Designing an antibody Fv against a Brevundimonas helix-turn-helix regulator

The binder covers a patch of helices and connecting loops where acidic and basic side chains lie among exposed leucines. This surface belongs to a helix-turn-helix transcriptional regulator from Brevundimonas. All structures and binding effects described here are computed, not measured.

Target sequence: MDVSALRQELGLSLGEFAAKVGLTSRGHMSEIERGLTQPSVRVAIEIEKLSAGRLPAASLNDDVALIEKFRGLQ

Starting Fv: VH: EVQLQQSGAELVKPGASVKLSCTASGFTKDEPIMHWVKQRPEQGLEWIGRIDLEDGDIKYDPKFQGKATITADTSSNTAYLQLSSLTSEDTAVYYCARGLNPDYWGQGTTLTVSS VL: DIVLTQSQKFMSTSVGDRVSVTCKASQNVLEYLAWYQQKPGQSPKALIYSASTRASGVPDRFTGSGSGTDFTLTISNVQSEDLAEYFCQQDLRLPRTFGGGTKLEIK

Binder residues carry H: for the heavy chain or L: for the light chain, and target residues have no prefix. Numbering runs sequentially along each chain.

In the starting model, H:R50 and L:R96 form salt bridges with E16, while H:I33 and H:L100 pack against it. H:D52, H:E54 and H:D55 in CDR-H2 pair with R26, and L:D91 pairs with K20. CDR-L3 also runs along L10 and G11, and CDR-L1 covers L50. This design is the current lead at the outset, and each step's mutations are kept only if they improve on the current lead.

Assume H:R50D/H:L100I/L:L92Y were introduced. Is binding predicted to drop? Yes, sharply. In the current lead, H:R50 pairs with E16, H:L100 touches E16 and A19, and L:L92 rests on L10. The variant cannot be placed reliably, so its contacts are unknown. An aspartate facing E16 would plausibly turn attraction into repulsion, though the other mutations may contribute.

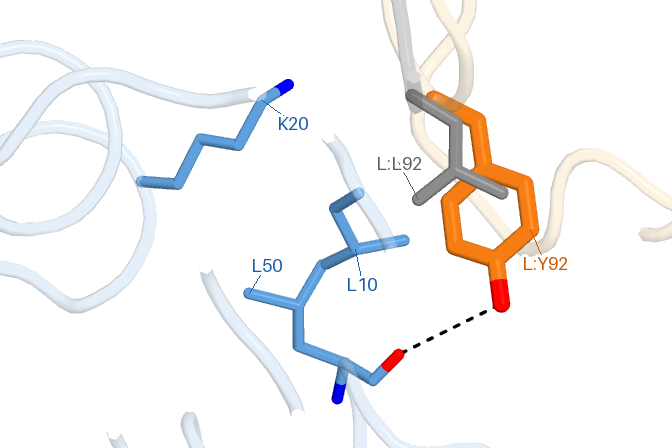
L:L92Y near L10, K20 and L50, with the old side chain in gray, the new one in orange and target residues in blue. Here and below, any dashes link polar atoms that lie close in one sampled model; the text counts only contacts that most of the models share.

Does L:D91G/L:L92V strengthen binding? No, predicted binding gets much weaker, and no dependable binding geometry emerges. Glycine cannot supply the salt bridge that L:D91 makes with K20, and valine has less reach toward L10 than leucine. Either change could loosen the hold of CDR-L3.

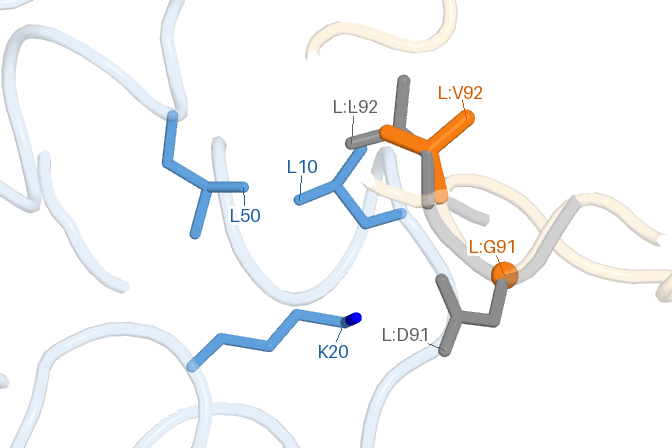
L:D91G/L:L92V overlaid on the earlier design's pose, beside L10, K20 and L50.

Which better describes H:E54D/H:D57V/L:D91G: a stronger binder than the current lead, or a weaker one? A far weaker one, by prediction, with an uncertain position on the target. In CDR-H2, the acid that pairs with R26 is shortened and an aspartate grazing S13 becomes hydrophobic. The light chain again loses its charged partner for K20, making L:D91G a suspect, although it is not tested alone.

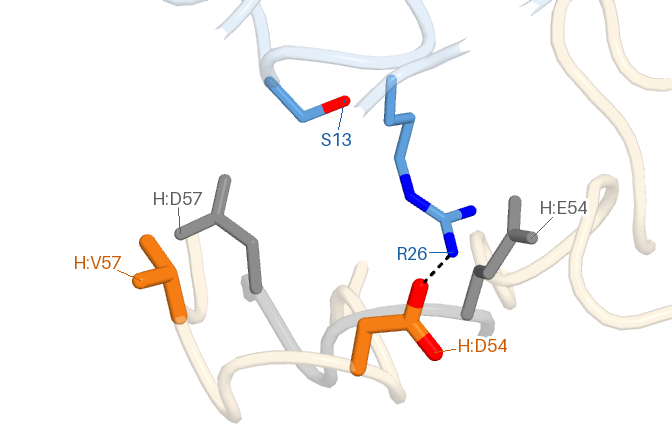
H:E54D/H:D57V with target residues S13 and R26.

Does the H:P32K/L:R93V variant bind more tightly than the current lead? No, it is predicted to bind about as tightly. Valine preserves the arginine's packing against L10, suggesting that this contact needs no charge. In CDR-H1, the proline only brushes R26 and the lysine finds no lasting partner. H:K59 gains contact with G11, but the starting design stays.

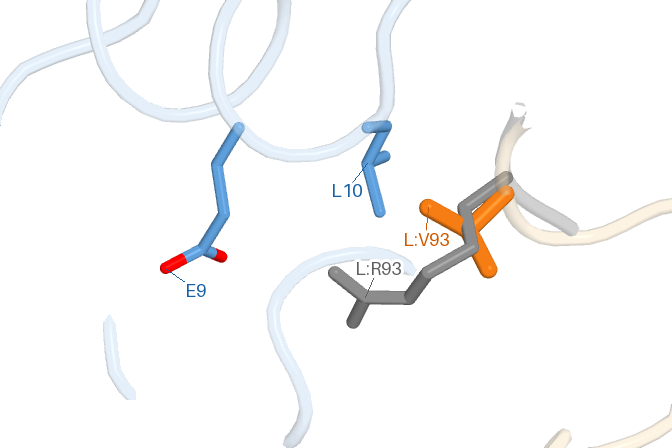
L:R93V beside E9 and L10.

By your best estimate, does H:R50Y/L:R93I strengthen, weaken or preserve binding? It weakens it greatly, by the computed estimate, leaving no trustworthy model of the complex. Since position L:93 has just accepted valine against L10, the similar isoleucine seems a less likely cause than the loss of the H:R50 charge facing E16.

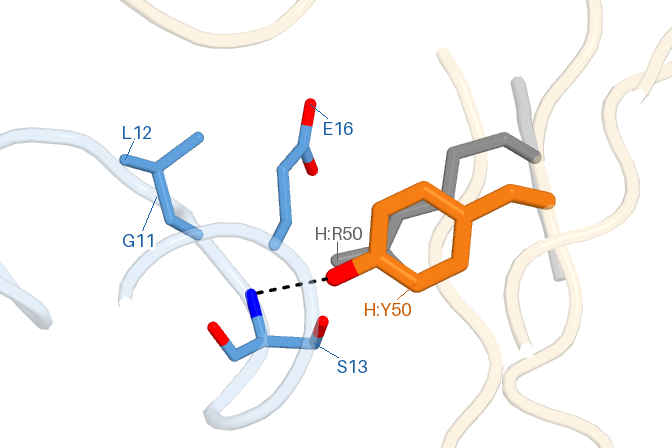
H:R50Y with G11, L12, S13 and E16.

Assume H:P32N/H:N101T were introduced. Is binding predicted to drop? No, it is predicted to rise, and this variant becomes the current lead. The contacts do not explain why: H:P32 only skims R26, its replacement makes no stable contact, and position H:101 in CDR-H3 makes none before or after. An effect on loop shape is possible.

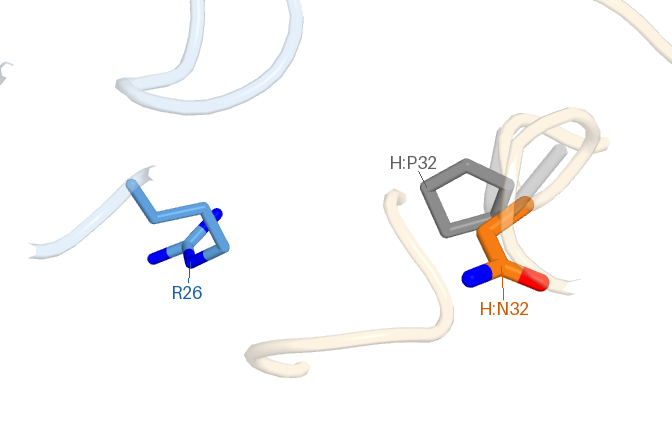
H:P32N and target residue R26.

Does H:E31D/H:N32T strengthen binding? No, it gets weaker in the prediction. Neither CDR-H1 position engages the target consistently, before or after. Aspartate and threonine may favor different backbone conformations from the residues they replace, but the contacts offer no explanation.

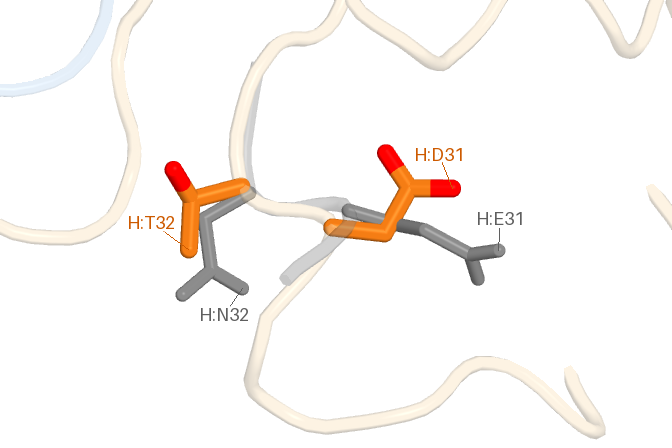
H:E31D/H:N32T, with no target residue near enough to draw.

Is L:Y32F/L:D91N better described as a stronger binder than the current lead, or a weaker one? A weaker one, as modelled. Phenylalanine lacks the tyrosine hydroxyl but still lies against K20 and L50. Asparagine keeps the backbone hydrogen bond to K20 while replacing the salt bridge with a neutral hydrogen bond, and H:D57 slips off S13. The lost charge is a plausible cause, though the hydroxyl may matter too.

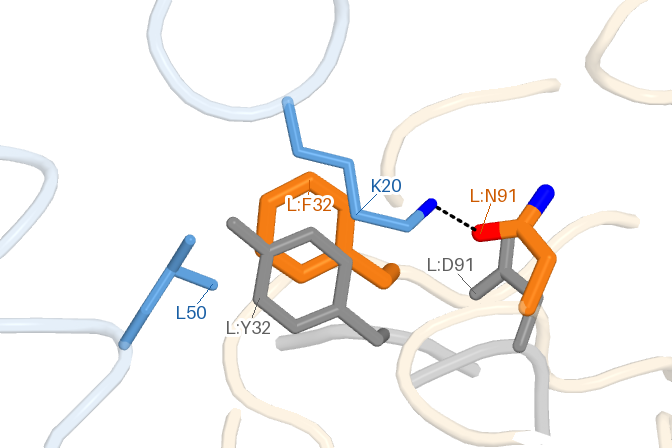
L:Y32F/L:D91N beside K20 and L50.

Does the L:L94A/L:R96Y variant bind more tightly than the current lead? Yes, it is predicted to, and both CDR-L3 mutations are carried forward. Alanine retains the main-chain hydrogen bond with L10 and the contact with G11, so leucine's bulk appears unnecessary. Tyrosine trades the salt bridge with E16 for a hydrogen bond and packs against L12 and E16, while H:R50 gains contact with S13. With H:R50 already balancing the charge of E16, a ring that adds packing may be more useful than another arginine, although the mutations' effects cannot be separated.

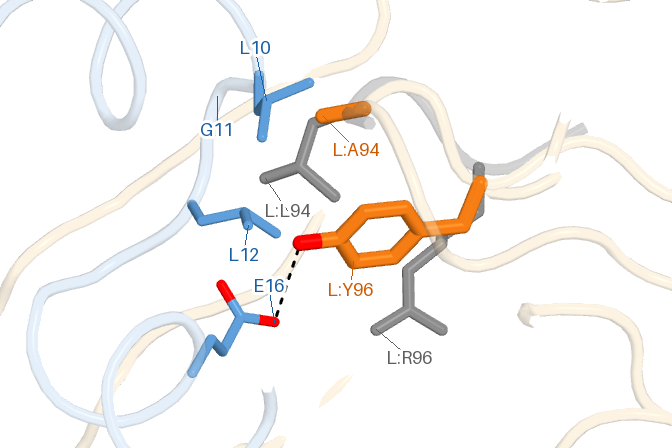
L:L94A/L:R96Y with L10, G11, L12 and E16.

Would you estimate that H:R50Q/H:D57R strengthens, weakens or preserves binding? It weakens it severely, by this prediction. In the current lead, H:R50 bonds to the G11 backbone, touches S13 and pairs with E16, and H:D57 rests on S13. The variant's placement is too uncertain to read contacts from. Glutamine removes the charge facing E16, and an arginine elsewhere in CDR-H2 apparently does not make up for it.

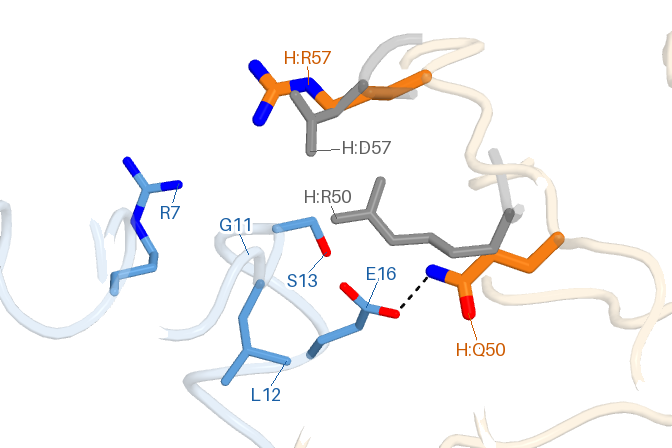
H:R50Q/H:D57R with R7, G11, L12, S13 and E16.

Assume H:R50Y/L:A94S were introduced. Is binding predicted to drop? Yes, steeply. Serine keeps alanine's contacts with L10 and G11. Tyrosine packs against S13 and E16 and hydrogen-bonds to S13, but gives up the E16 salt bridge and the bond to G11. H:D52 also loses S13, and H:L100 loses E16. The likely lesson is that new hydrogen bonds nearby do not replace a well-placed charge pair.

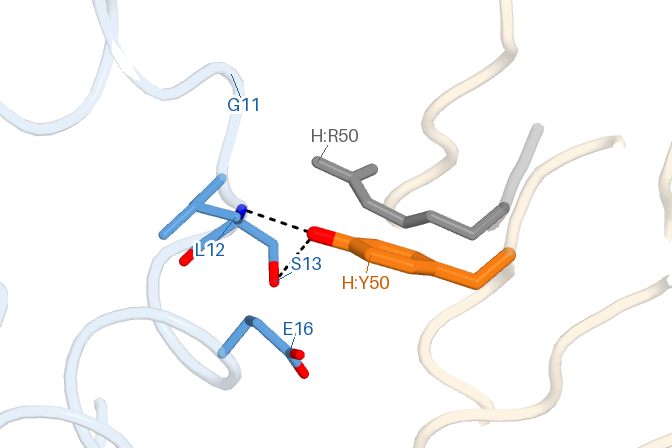
H:R50Y among G11, L12, S13 and E16.

Does H:K29S/H:P102A/L:L30I strengthen binding? Yes, it strengthens predicted binding, and the variant becomes the current lead. Where the CDR-L1 leucine touches only L50, isoleucine also reaches K49 and A52, so its branching may suit this helix end better. Elsewhere, H:L100 gains K20, and L:R93 packs against E9 and forms a salt bridge with it. Neither mutated heavy-chain position holds the target before or after, but both could act through loop shape.

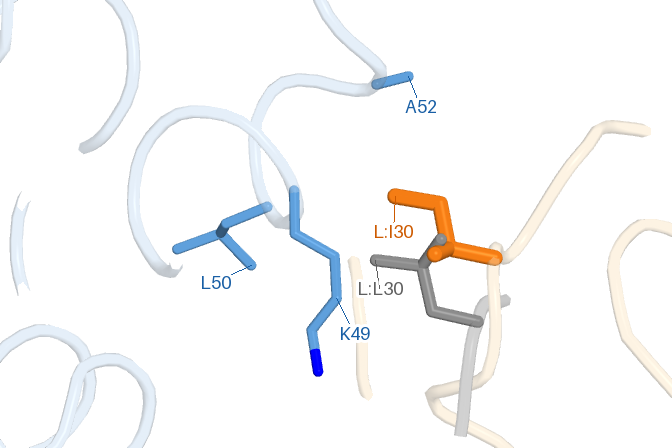
L:L30I beside K49, L50 and A52.

Which better describes H:R50N/L:D91Y: stronger than the current lead, or weaker? Much weaker, the calculation says. Asparagine offers E16 only a hydrogen bond, and tyrosine keeps only the backbone bond to K20, so each position loses its salt bridge. L:R93 also lets go of E9. H:K59 now pairs with E16 and L:Y32 touches K20, which apparently falls well short of compensating.

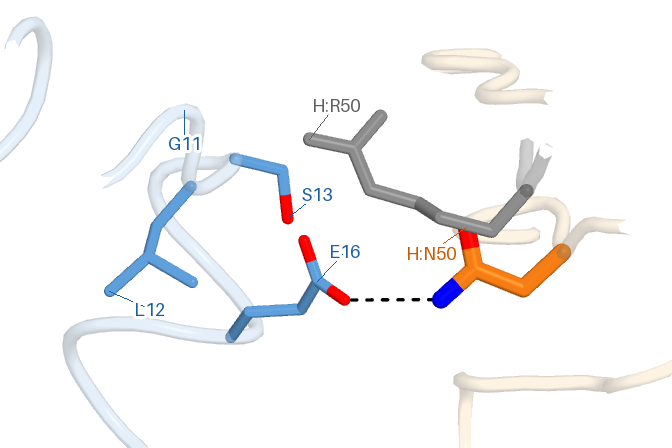
H:R50N with G11, L12, S13 and E16.

Does the H:E31G/L:I30V/L:R93S variant bind more tightly than the current lead? No, its computed binding is about the same, so it is not kept. Valine holds K49 and A52 but misses L50, position H:31 still has no regular partner, and H:D52 loses its bond to the G15 backbone. Serine keeps L10 and gives up E9, yet also removes a positive charge near R54. That relief may offset the lost salt bridge.

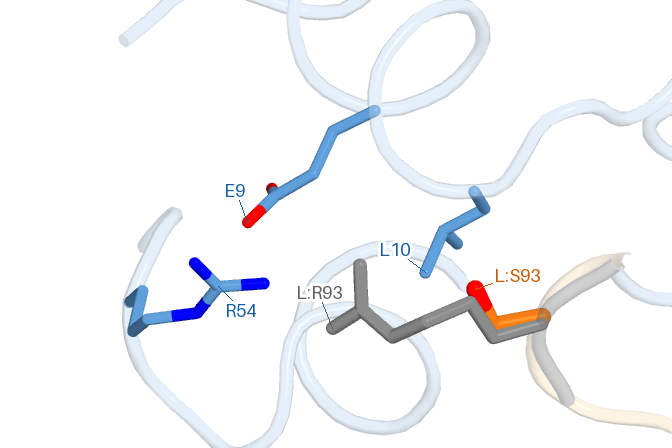
L:R93S near E9, L10 and R54.

What is your best estimate for H:I33L/L:E31D/L:Y32F: is binding strengthened, weakened or preserved? Weakened, by the computed estimate. Local contacts explain little, since leucine still meets E16, aspartate still pairs with K49, and phenylalanine keeps L50 while adding K20. Farther away, the H:D52 bond to G15 and the L:R93 salt bridge with E9 disappear, but both also vanish in the previous step at no clear cost.

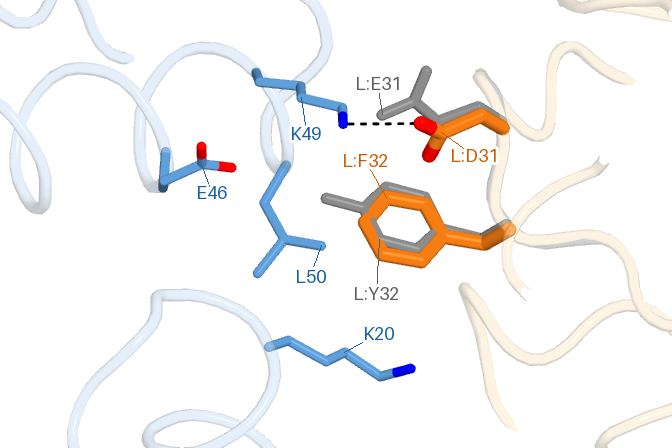
L:E31D/L:Y32F with K20, E46, K49 and L50.

Assume H:L100I/L:R93W/L:A94N were introduced. Is binding predicted to drop? Yes, by a wide margin. Isoleucine in CDR-H3 keeps E16 and A19 but loses K20. Tryptophan lies against E9 and L10 without arginine's polar bonds, while asparagine adds a hydrogen bond to the G11 backbone. L:Y32 gains K20 and L:L92 gains L50, but H:D52 loses G15 and L:Y96 stops packing against E16. The bulkier CDR-L3 may disturb the fit around E16, though no single mutation can be blamed.

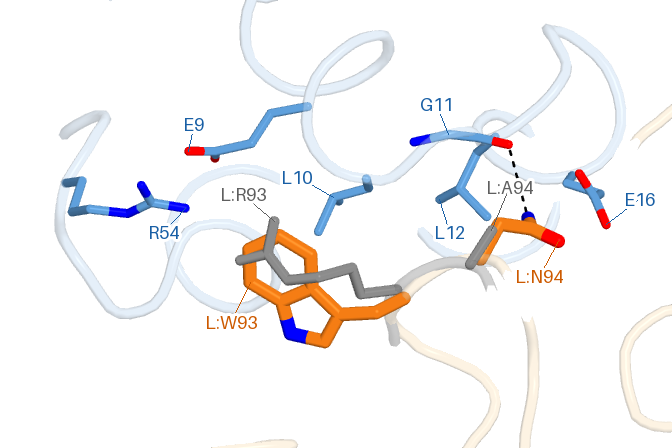
L:R93W/L:A94N with E9, L10, G11, L12, E16 and R54.

Does L:R93M/L:A94V strengthen binding? No, predicted binding stays about level, and the current lead stands. Methionine keeps L10 while shedding both the attraction to E9 and the like charge near R54. Valine preserves the G11 contact and the main-chain bond with L10, which needs no particular side chain. H:K59 gains G11, while H:D52 loses G15 and H:L100 loses K20, with little apparent net effect.

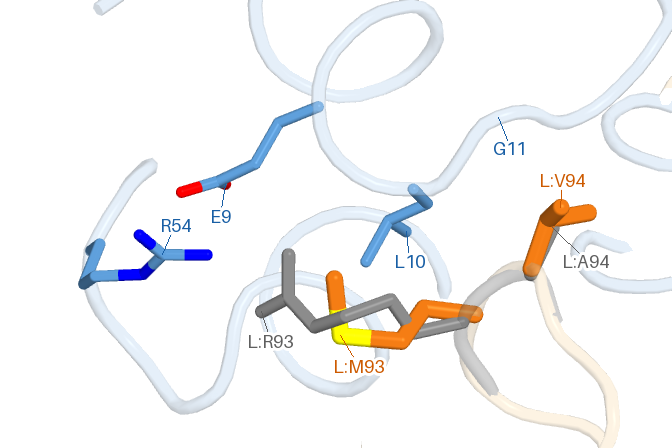
L:R93M/L:A94V near E9, L10, G11 and R54.

The best design overall carries H:K29S/H:P32N/H:N101T/H:P102A and L:L30I/L:L94A/L:R96Y. It is predicted to bind far better than the starting Fv, and its interface is modelled with confidence.

Its sequence: VH: EVQLQQSGAELVKPGASVKLSCTASGFTSDENIMHWVKQRPEQGLEWIGRIDLEDGDIKYDPKFQGKATITADTSSNTAYLQLSSLTSEDTAVYYCARGLTADYWGQGTTLTVSS VL: DIVLTQSQKFMSTSVGDRVSVTCKASQNVIEYLAWYQQKPGQSPKALIYSASTRASGVPDRFTGSGSGTDFTLTISNVQSEDLAEYFCQQDLRAPYTFGGGTKLEIK

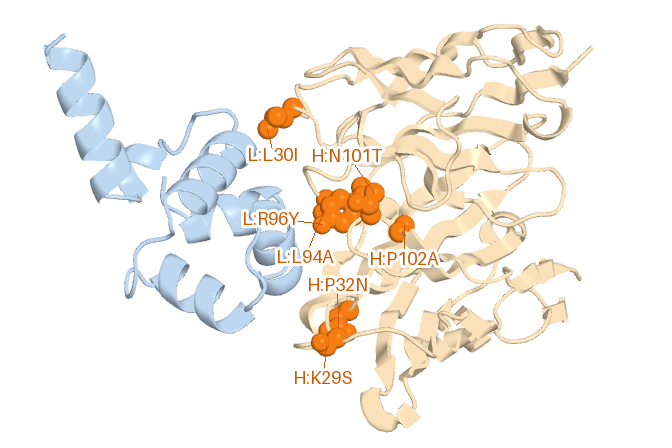
The whole final complex, with the target in pale blue, the binder in pale orange and side chains that differ from the start as orange spheres.

The predictions favor, above all, opposite charges facing E16 and K20: arginine at H:50 and aspartate at L:91. Every variant that replaces either fares worse, although each also carries other mutations. Around E16, the favored design has hydrophobic packing from H:I33 and H:L100, with a tyrosine at L:96 that both packs and hydrogen-bonds. Acidic CDR-H2 residues cover S13 and R26, while in CDR-L1 a branched hydrophobic residue at L:30, an acid at L:31 and tyrosine at L:32 cover the surface from K49 to A52.

Along L10 and G11, the predictions favor leucine packing at L:92 and a backbone hydrogen bond from L:94, where alanine or valine serves. Position L:93 tolerates arginine, valine, serine and methionine. The models argue against neutralizing or reversing the central charges and, less directly, against enlarging L:93 and L:94 together or removing the L:Y32 hydroxyl. Heavy-chain loop residues with no lasting target contact also deserve care, because changing them can move predicted binding either way.